The target is the transcriptional repressor NrdR from Pseudomonadota.

Target sequence: MNCPYCGYRDSQVIDSRTSDEGTTVRRRRKCPKCDSRFTTYEKVALSIPVLIKKDGLTRVPYSQEKLRNSMQLALRKRPIKADLLEEAIDRIERNLKLRKEKEISTKEVGKLVMGELRKLDSVAYLRFASVYFNYSKPEDFTEALKKLGDVLEREKSK

Starting binder: GEPPSVGSYFRHLGKGGEDTDEDFEEFVELLKEYVEAKSAKAARKASRKIADFVLEKMKEKYPEFKEPAKEPDFQKFLRTLEKKEKILANQ

Computed backbone of the complex, before any changes:
Amino acid sequence: MNCPYCGYRDSQVIDSRTSDEGTTVRRRRKCPKCDSRFTTYEKVALSIPVLIKKDGLTRVPYSQEKLRNSMQLALRKRPIKADLLEEAIDRIERNLKLRKEKEISTKEVGKLVMGELRKLDSVAYLRFASVYFNYSKPEDFTEALKKLGDVLEREKSK
Amino acid sequence: GEPPSVGSYFRHLGKGGEDTDEDFEEFVELLKEYVEAKSAKAARKASRKIADFVLEKMKEKYPEFKEPAKEPDFQKFLRTLEKKEKILANQ
């Protein structure tokens, strides 16, 4: 590890600690040339799988901006704080980073989004579902409402 | 353009601009009433409200949609709404 202060090509590890519940290794380092001390963090490098579009043929990289925009559209005029939306996006991304598959369907991403929107706002949930799954019949909407009602009843009975 | 149908209206309602936000909220409330209906009478009332809402909005959006009694797609939609009333009437 190069010294960030003088550019010397070496540094000595003088301490290592596990932090963040074992997910990060914190290392204290000392430059032997300029005696500067600095801290580095080592984390597992995880990536989000490539998305397979609904046609089953087109592959696109995950885009946080596209995800955020689709959720913001469903939440338009809904009284939901932006930090709650960002926390929901973080949870979705964490789920996707733990996937071992190299590719996943955009339908799987949509299911994760609906799970988060269901916790935030029922109108936003239905609006997203209607667009993402292309609802065109009343049964599409009423089945989605019934599923939402069943989940809420199970949560109350716990 | 897309031909007038109940399906095309629902797609418009879901992904339309800010001018559809209030309509979507009203639609959700009508759907909740329909889902929560526990008697044939309540289901018939909820079905009529949904049918009237969709009919009014389709007439506004699609100038060529003039005679709903002669539109097979709209009549199929009405029959779908009637299923819950029929199920509850047979219990």

All structures and outcomes here are computed predictions, with no laboratory measurement behind them.

## Variant 1

The paired binder edits p.Arg11Gln and p.Tyr34Arg probably make no real difference to predicted affinity. In helix 1, Arg11 only grazes the target, whereas Gln11 hydrogen-bonds to target Asn134 and rests against Ser136. In helix 2, Arg34 gives up the tyrosine's packing on target Thr142. The changes may offset each other, and the starting design remains the reference.

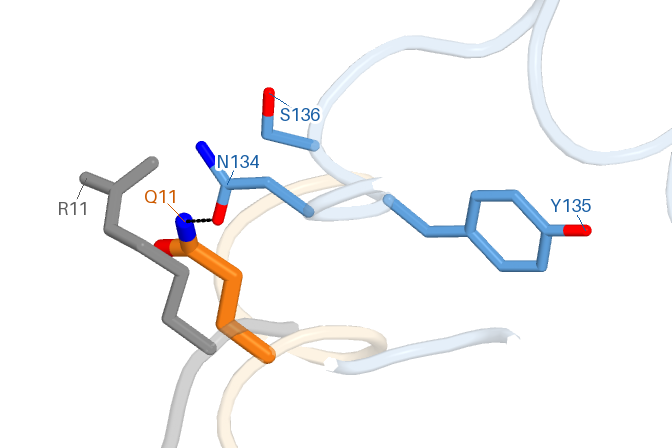
p.Arg11Gln near target Asn134, Tyr135 and Ser136, with the old side chain gray, the new one orange and target residues blue. Each close-up shows one of several predicted models, with close polar atoms joined by dashes; the description keeps to bonds found in a majority of the models.

## Variant 2

In mutant p.Gly16Lys, predicted target binding is diminished. This loop position keeps its backbone hydrogen bond to target Arg76, and the lysine reaches target Leu73. However, binder Leu13, Lys15 and Glu18 each lose a contact. Glycine's flexibility may let the loop seat its neighbours properly.

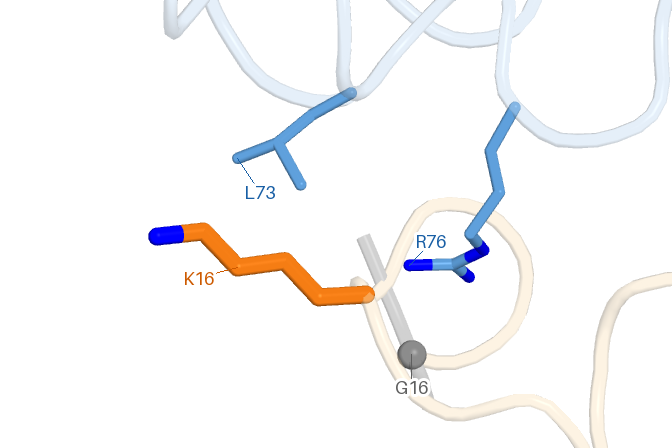
p.Gly16Lys near target Leu73 and Arg76, with the old binder superposed on the new pose.

## Variant 3

For binding to the target, p.Asp21Ile with p.Phe77Leu is predicted to be detrimental. Asp21, in helix 2, forms salt bridges with target Arg76, Lys77 and Arg127. Isoleucine touches all three but cannot balance their charge. In helix 4, Leu77 retains the phenylalanine's contact with target Pro138. The lost salt bridges are the likelier cause, although neither edit is tested alone.

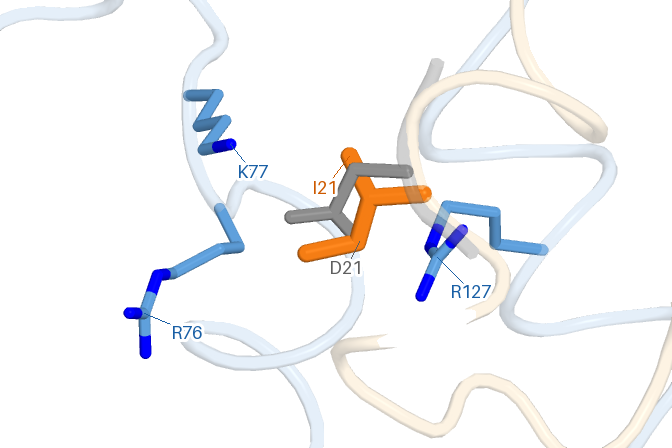
p.Asp21Ile near target Arg76, Lys77 and Arg127.

## Variant 4

The model's reading of p.Glu25Gln is a probable gain in affinity. In helix 2, a salt bridge to target Arg78 gives way to a hydrogen bond and packing with the same residue, and binder Glu18 gains a backbone hydrogen bond with target Lys77. Glutamine has glutamate's length without its charge, so a charged partner for Arg78 appears unnecessary. This variant becomes the reference.

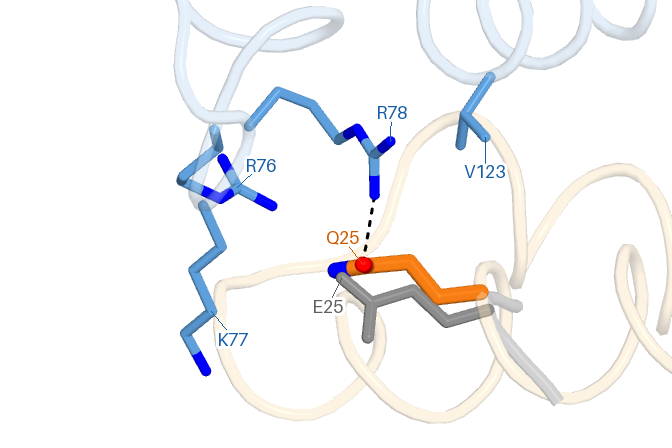
p.Glu25Gln near target Arg76, Lys77, Arg78 and Val123.

## Variant 5

With p.Phe77Tyr, computed target binding is reduced. Both rings lie against target Pro138. Binder Val6 and Phe10 gain contact with that proline while Thr80 loses it, and Lys15 and Val35 lose contacts elsewhere. The added hydroxyl makes no hydrogen bond to the target, but the contacts do not clearly explain the decline.

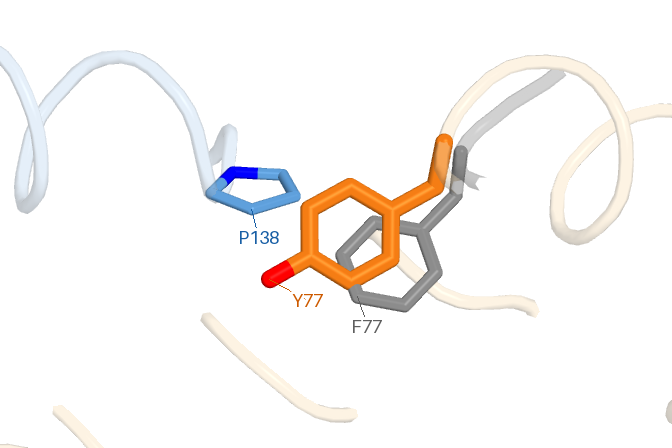
p.Phe77Tyr beside target Pro138, with the old binder superposed on the new pose.

## Variant 6

The combination of p.Lys15Trp and p.Leu31Met is predicted to be strongly detrimental to binding. Trp15, at the end of helix 1, contacts target Val131 just as lysine does. In helix 2, Leu31 packs against target Phe141 and Leu145, while methionine keeps only Leu145. Branched leucine may fit this hydrophobic surface better, though the bulky tryptophan could also be responsible.

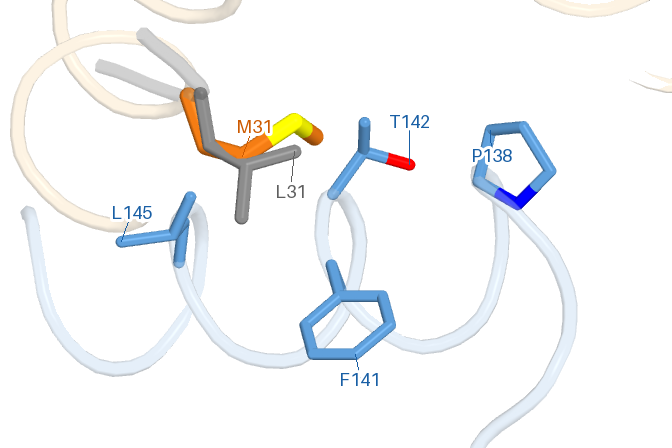
p.Leu31Met near target Pro138, Phe141, Thr142 and Leu145.

## Variant 7

Together, p.Phe10Val and p.Phe24Tyr probably cause a large loss of predicted affinity. Phe10, in helix 1, spans target Ser136, Lys137 and Phe141, of which the smaller valine reaches only Phe141. In helix 2, Tyr24 preserves packing on target Val123, Leu126 and Arg127 and adds hydrogen bonds to the backbone of the latter two. Reduced coverage at position 10 or the cost of burying a hydroxyl could outweigh those bonds.

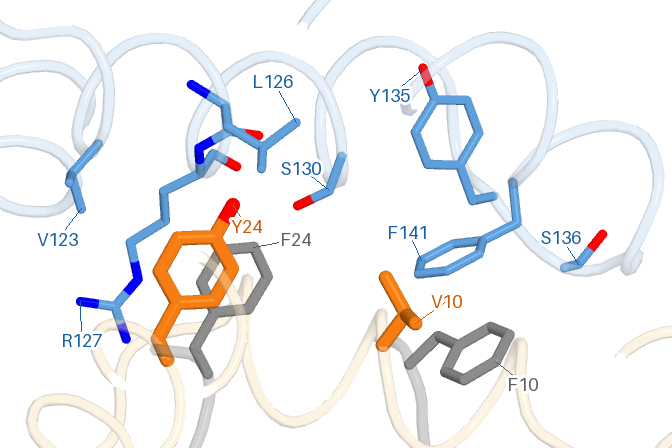
p.Phe24Tyr and p.Phe10Val near target Val123, Leu126, Arg127, Ser136 and Phe141.

## Variant 8

In mutant p.Thr20Val, modelled target binding is greatly diminished. Thr20, in helix 2, hydrogen-bonds to target Arg127. Valine has nearly the same shape but a methyl in place of the hydroxyl, and it scarcely reaches the arginine. The backbone bond from binder Leu13 to Arg127 also disappears, suggesting that the hydroxyl helps position the arginine for other partners.

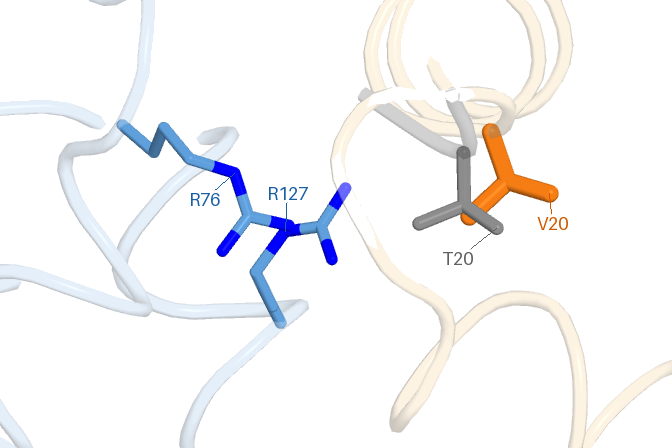
p.Thr20Val near target Arg76 and Arg127.

## Variant 9

For target binding, p.Phe10Tyr with p.Glu18Phe is predicted to be highly unfavorable. In the reference, Phe10 packs on target Ser136, Lys137 and Phe141, while Glu18, in helix 2, lies against target Arg76 and makes a backbone hydrogen bond with Lys77. The variant yields no reliable complex, so its contacts cannot be read. Either an extra hydroxyl in a packed site or an acid removed from a basic surface could contribute.

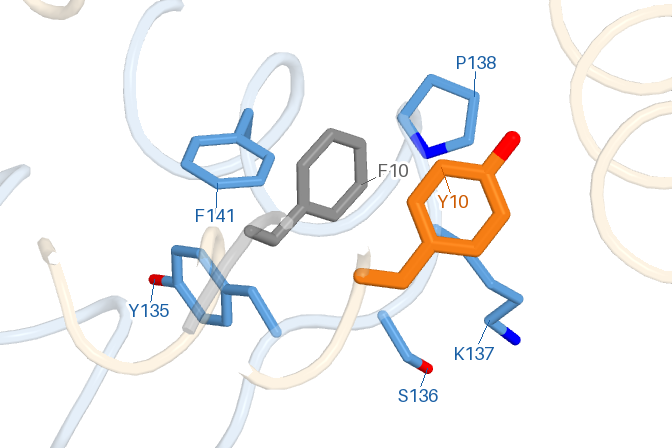
p.Phe10Tyr near target Tyr135, Ser136, Lys137, Pro138 and Phe141, with the variant superposed on the earlier pose.

## Variant 10

The likely effect of p.Gln25Asp is a large drop in computed affinity. Aspartate is one methylene shorter and only brushes target Arg78, losing glutamine's hydrogen bond and packing. Binder Gly17 and Glu18 also lose contacts with target Arg76. Since both glutamate and glutamine engage Arg78, reach appears to matter more here than negative charge.

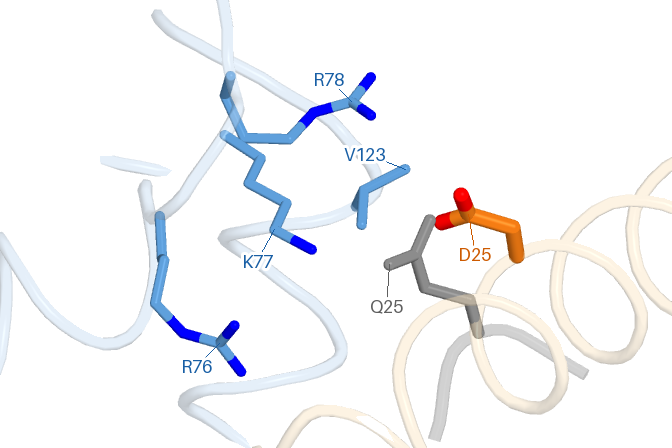
p.Gln25Asp near target Arg76, Lys77, Arg78 and Val123.

## Variant 11

With p.Lys15His, predicted target binding is weakened. Histidine keeps lysine's contact with target Val131 and adds Asn134. Helix 1 gains other contacts, but binder Thr80 and Leu81 leave target Pro138, and binder Lys83 loses its salt bridge to target Glu139. A ring at position 15 may shift the binder at the expense of helix 4.

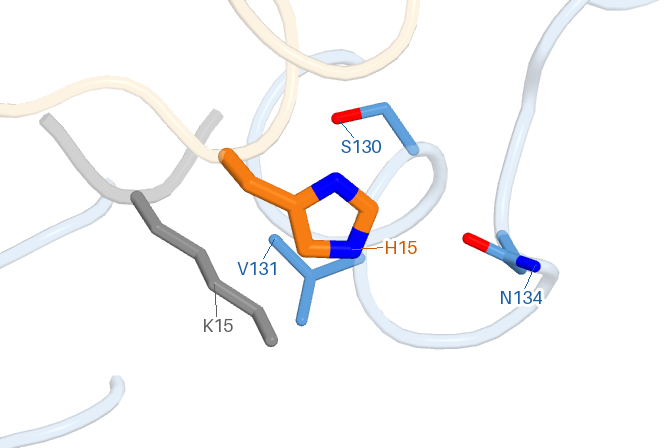
p.Lys15His near target Ser130, Val131 and Asn134.

## Variant 12

The pair p.Glu18Ala and p.Asp21Leu is expected to be strongly detrimental to binding. Ala18 still touches target Arg76 but lacks the backbone bond with Lys77. Leu21 lies against the basic cluster without aspartate's salt bridges to target Arg76 and Arg127, and binder Leu13, Gly16 and Gly17 lose their backbone bonds to those arginines. As in variant 3, hydrophobic contact seems a poor substitute for charge pairing, although this variant removes two acids at once.

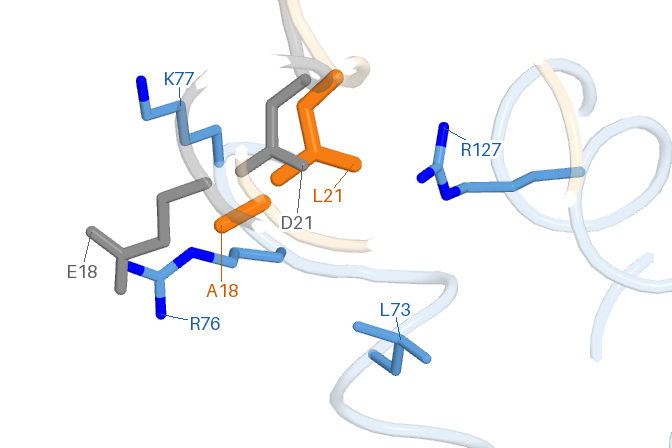
p.Asp21Leu and p.Glu18Ala near target Leu73, Arg76, Lys77 and Arg127.

## Variant 13

The model's reading of p.Phe27Trp with p.Phe77Gln is a probable gain in affinity. In helix 2, the larger Trp27 keeps target Phe141 and extends to Pro138. Gln77 retains Pro138 and adds target Lys137. Binder Phe10 and Ile50 also gain contact with the proline, although Thr80 loses it and the Lys83 salt bridge breaks. Fuller enclosure of Pro138 may explain the result, but neither edit can be credited alone. Both are carried into the new reference.

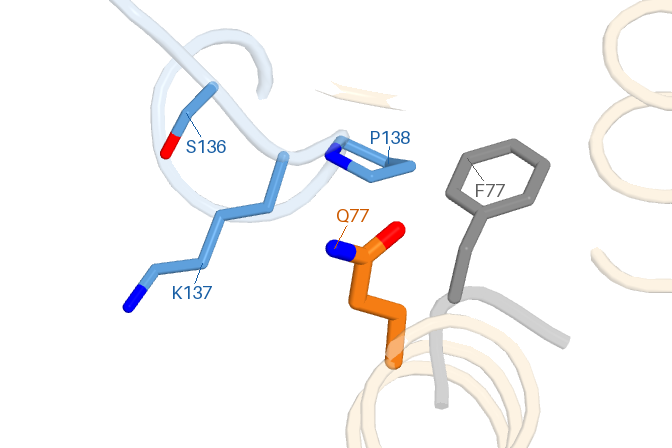
p.Phe77Gln near target Ser136, Lys137 and Pro138.

## Variant 14

In mutant p.Phe10Asp with p.Leu31Phe, predicted target binding is severely diminished. Both original residues pack against target Phe141, and Phe10 also covers target Ser136, Lys137 and Pro138. No dependable pose emerges for the variant. A charge at this largely nonpolar site is plausibly costly, and a ring at position 31 may crowd it.

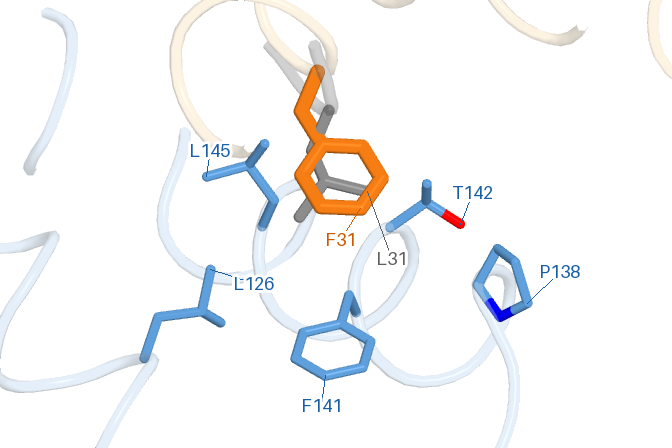
p.Leu31Phe near target Leu126, Phe141 and Leu145, with the variant superposed on the earlier pose.

## Variant 15

For binding to the target, p.Val6Ile with p.Leu31Gln is predicted to be detrimental. Position 6, in helix 1, remains marginal with either residue. Gln31 keeps target Phe141 and adds hydrogen bonds to Thr142, yet binder Glu18, Gln25 and Ile50 each lose a contact. A polar amide may suit this hydrophobic patch less well than leucine, though the edits are not separated.

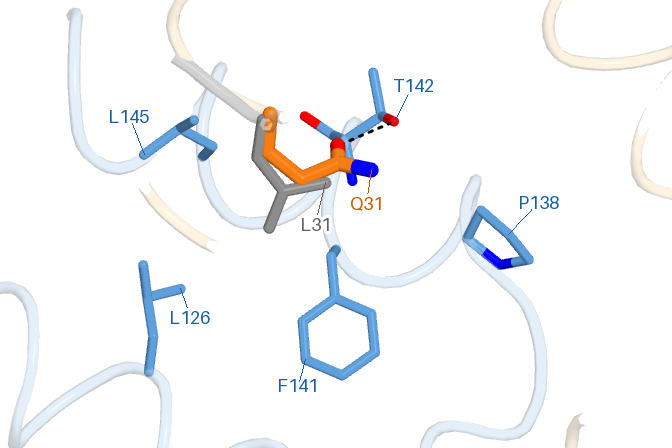
p.Leu31Gln near target Leu126, Phe141, Thr142 and Leu145.

## Variant 16

Together, p.Phe24Ile and p.Gln77Arg probably bring a large loss of predicted affinity. Phe24 spans target Val123, Leu126, Arg127 and Phe141, a surface that isoleucine may be too small to cover. Arginine at binder position 77 would place a positive charge near target Lys137, which glutamine contacts. The complex cannot be modelled with confidence, so both explanations are tentative.

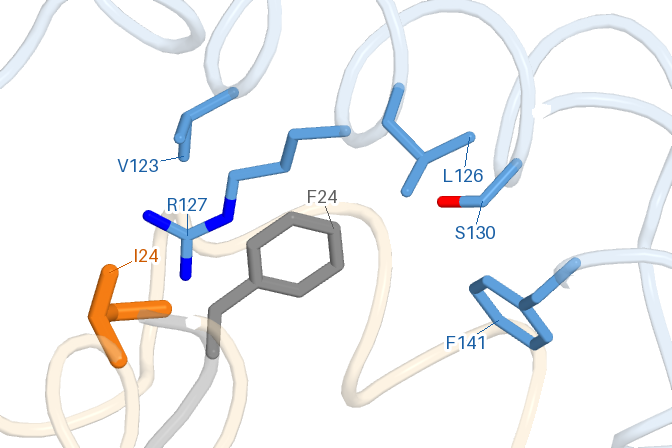
p.Phe24Ile near target Val123, Leu126, Arg127 and Phe141, with the variant superposed on the earlier pose.

## Overall design and target preferences

The best design is variant 13, carrying p.Glu25Gln, p.Phe27Trp and p.Phe77Gln. Its interface is modelled with confidence, and its predicted binding is far better than that of the starting design.

Final binder: GEPPSVGSYFRHLGKGGEDTDEDFQEWVELLKEYVEAKSAKAARKASRKIADFVLEKMKEKYPEFKEPAKEPDFQKQLRTLEKKEKILANQ

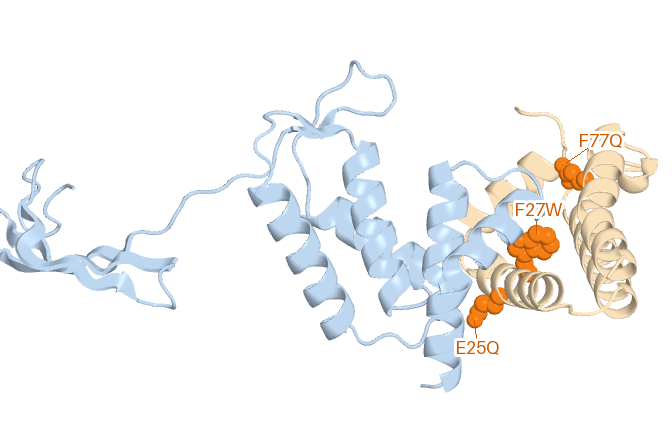
The final complex, with the target pale blue, the binder pale orange and side chains that differ from the start as orange spheres.

At the target's basic patch of Arg76, Lys77, Arg78 and Arg127, the predictions favor precisely placed polar groups on the binder: an acid at 21, a threonine hydroxyl at 20 and glutamine's reach at 25. They also favor retaining flexible Gly16, with Lys15 and Glu18 nearby.

At the hydrophobic surface formed by target Val123, Leu126, Pro138, Phe141 and Leu145, they favor binder Phe10, Phe24 and Leu31, with Trp27 and Gln77 together around Pro138. The support for these residues, and for Glu18 and Asp21, comes from paired edits and is less specific.

The predictions argue against hydrophobic replacements at binder positions 20 and 21, a shorter side chain at 25, a ring at 15, lysine at 16 and tyrosine at 77. Several variants add hydrogen bonds or packing yet fare worse, so a new contact is best judged alongside what the rest of the interface loses.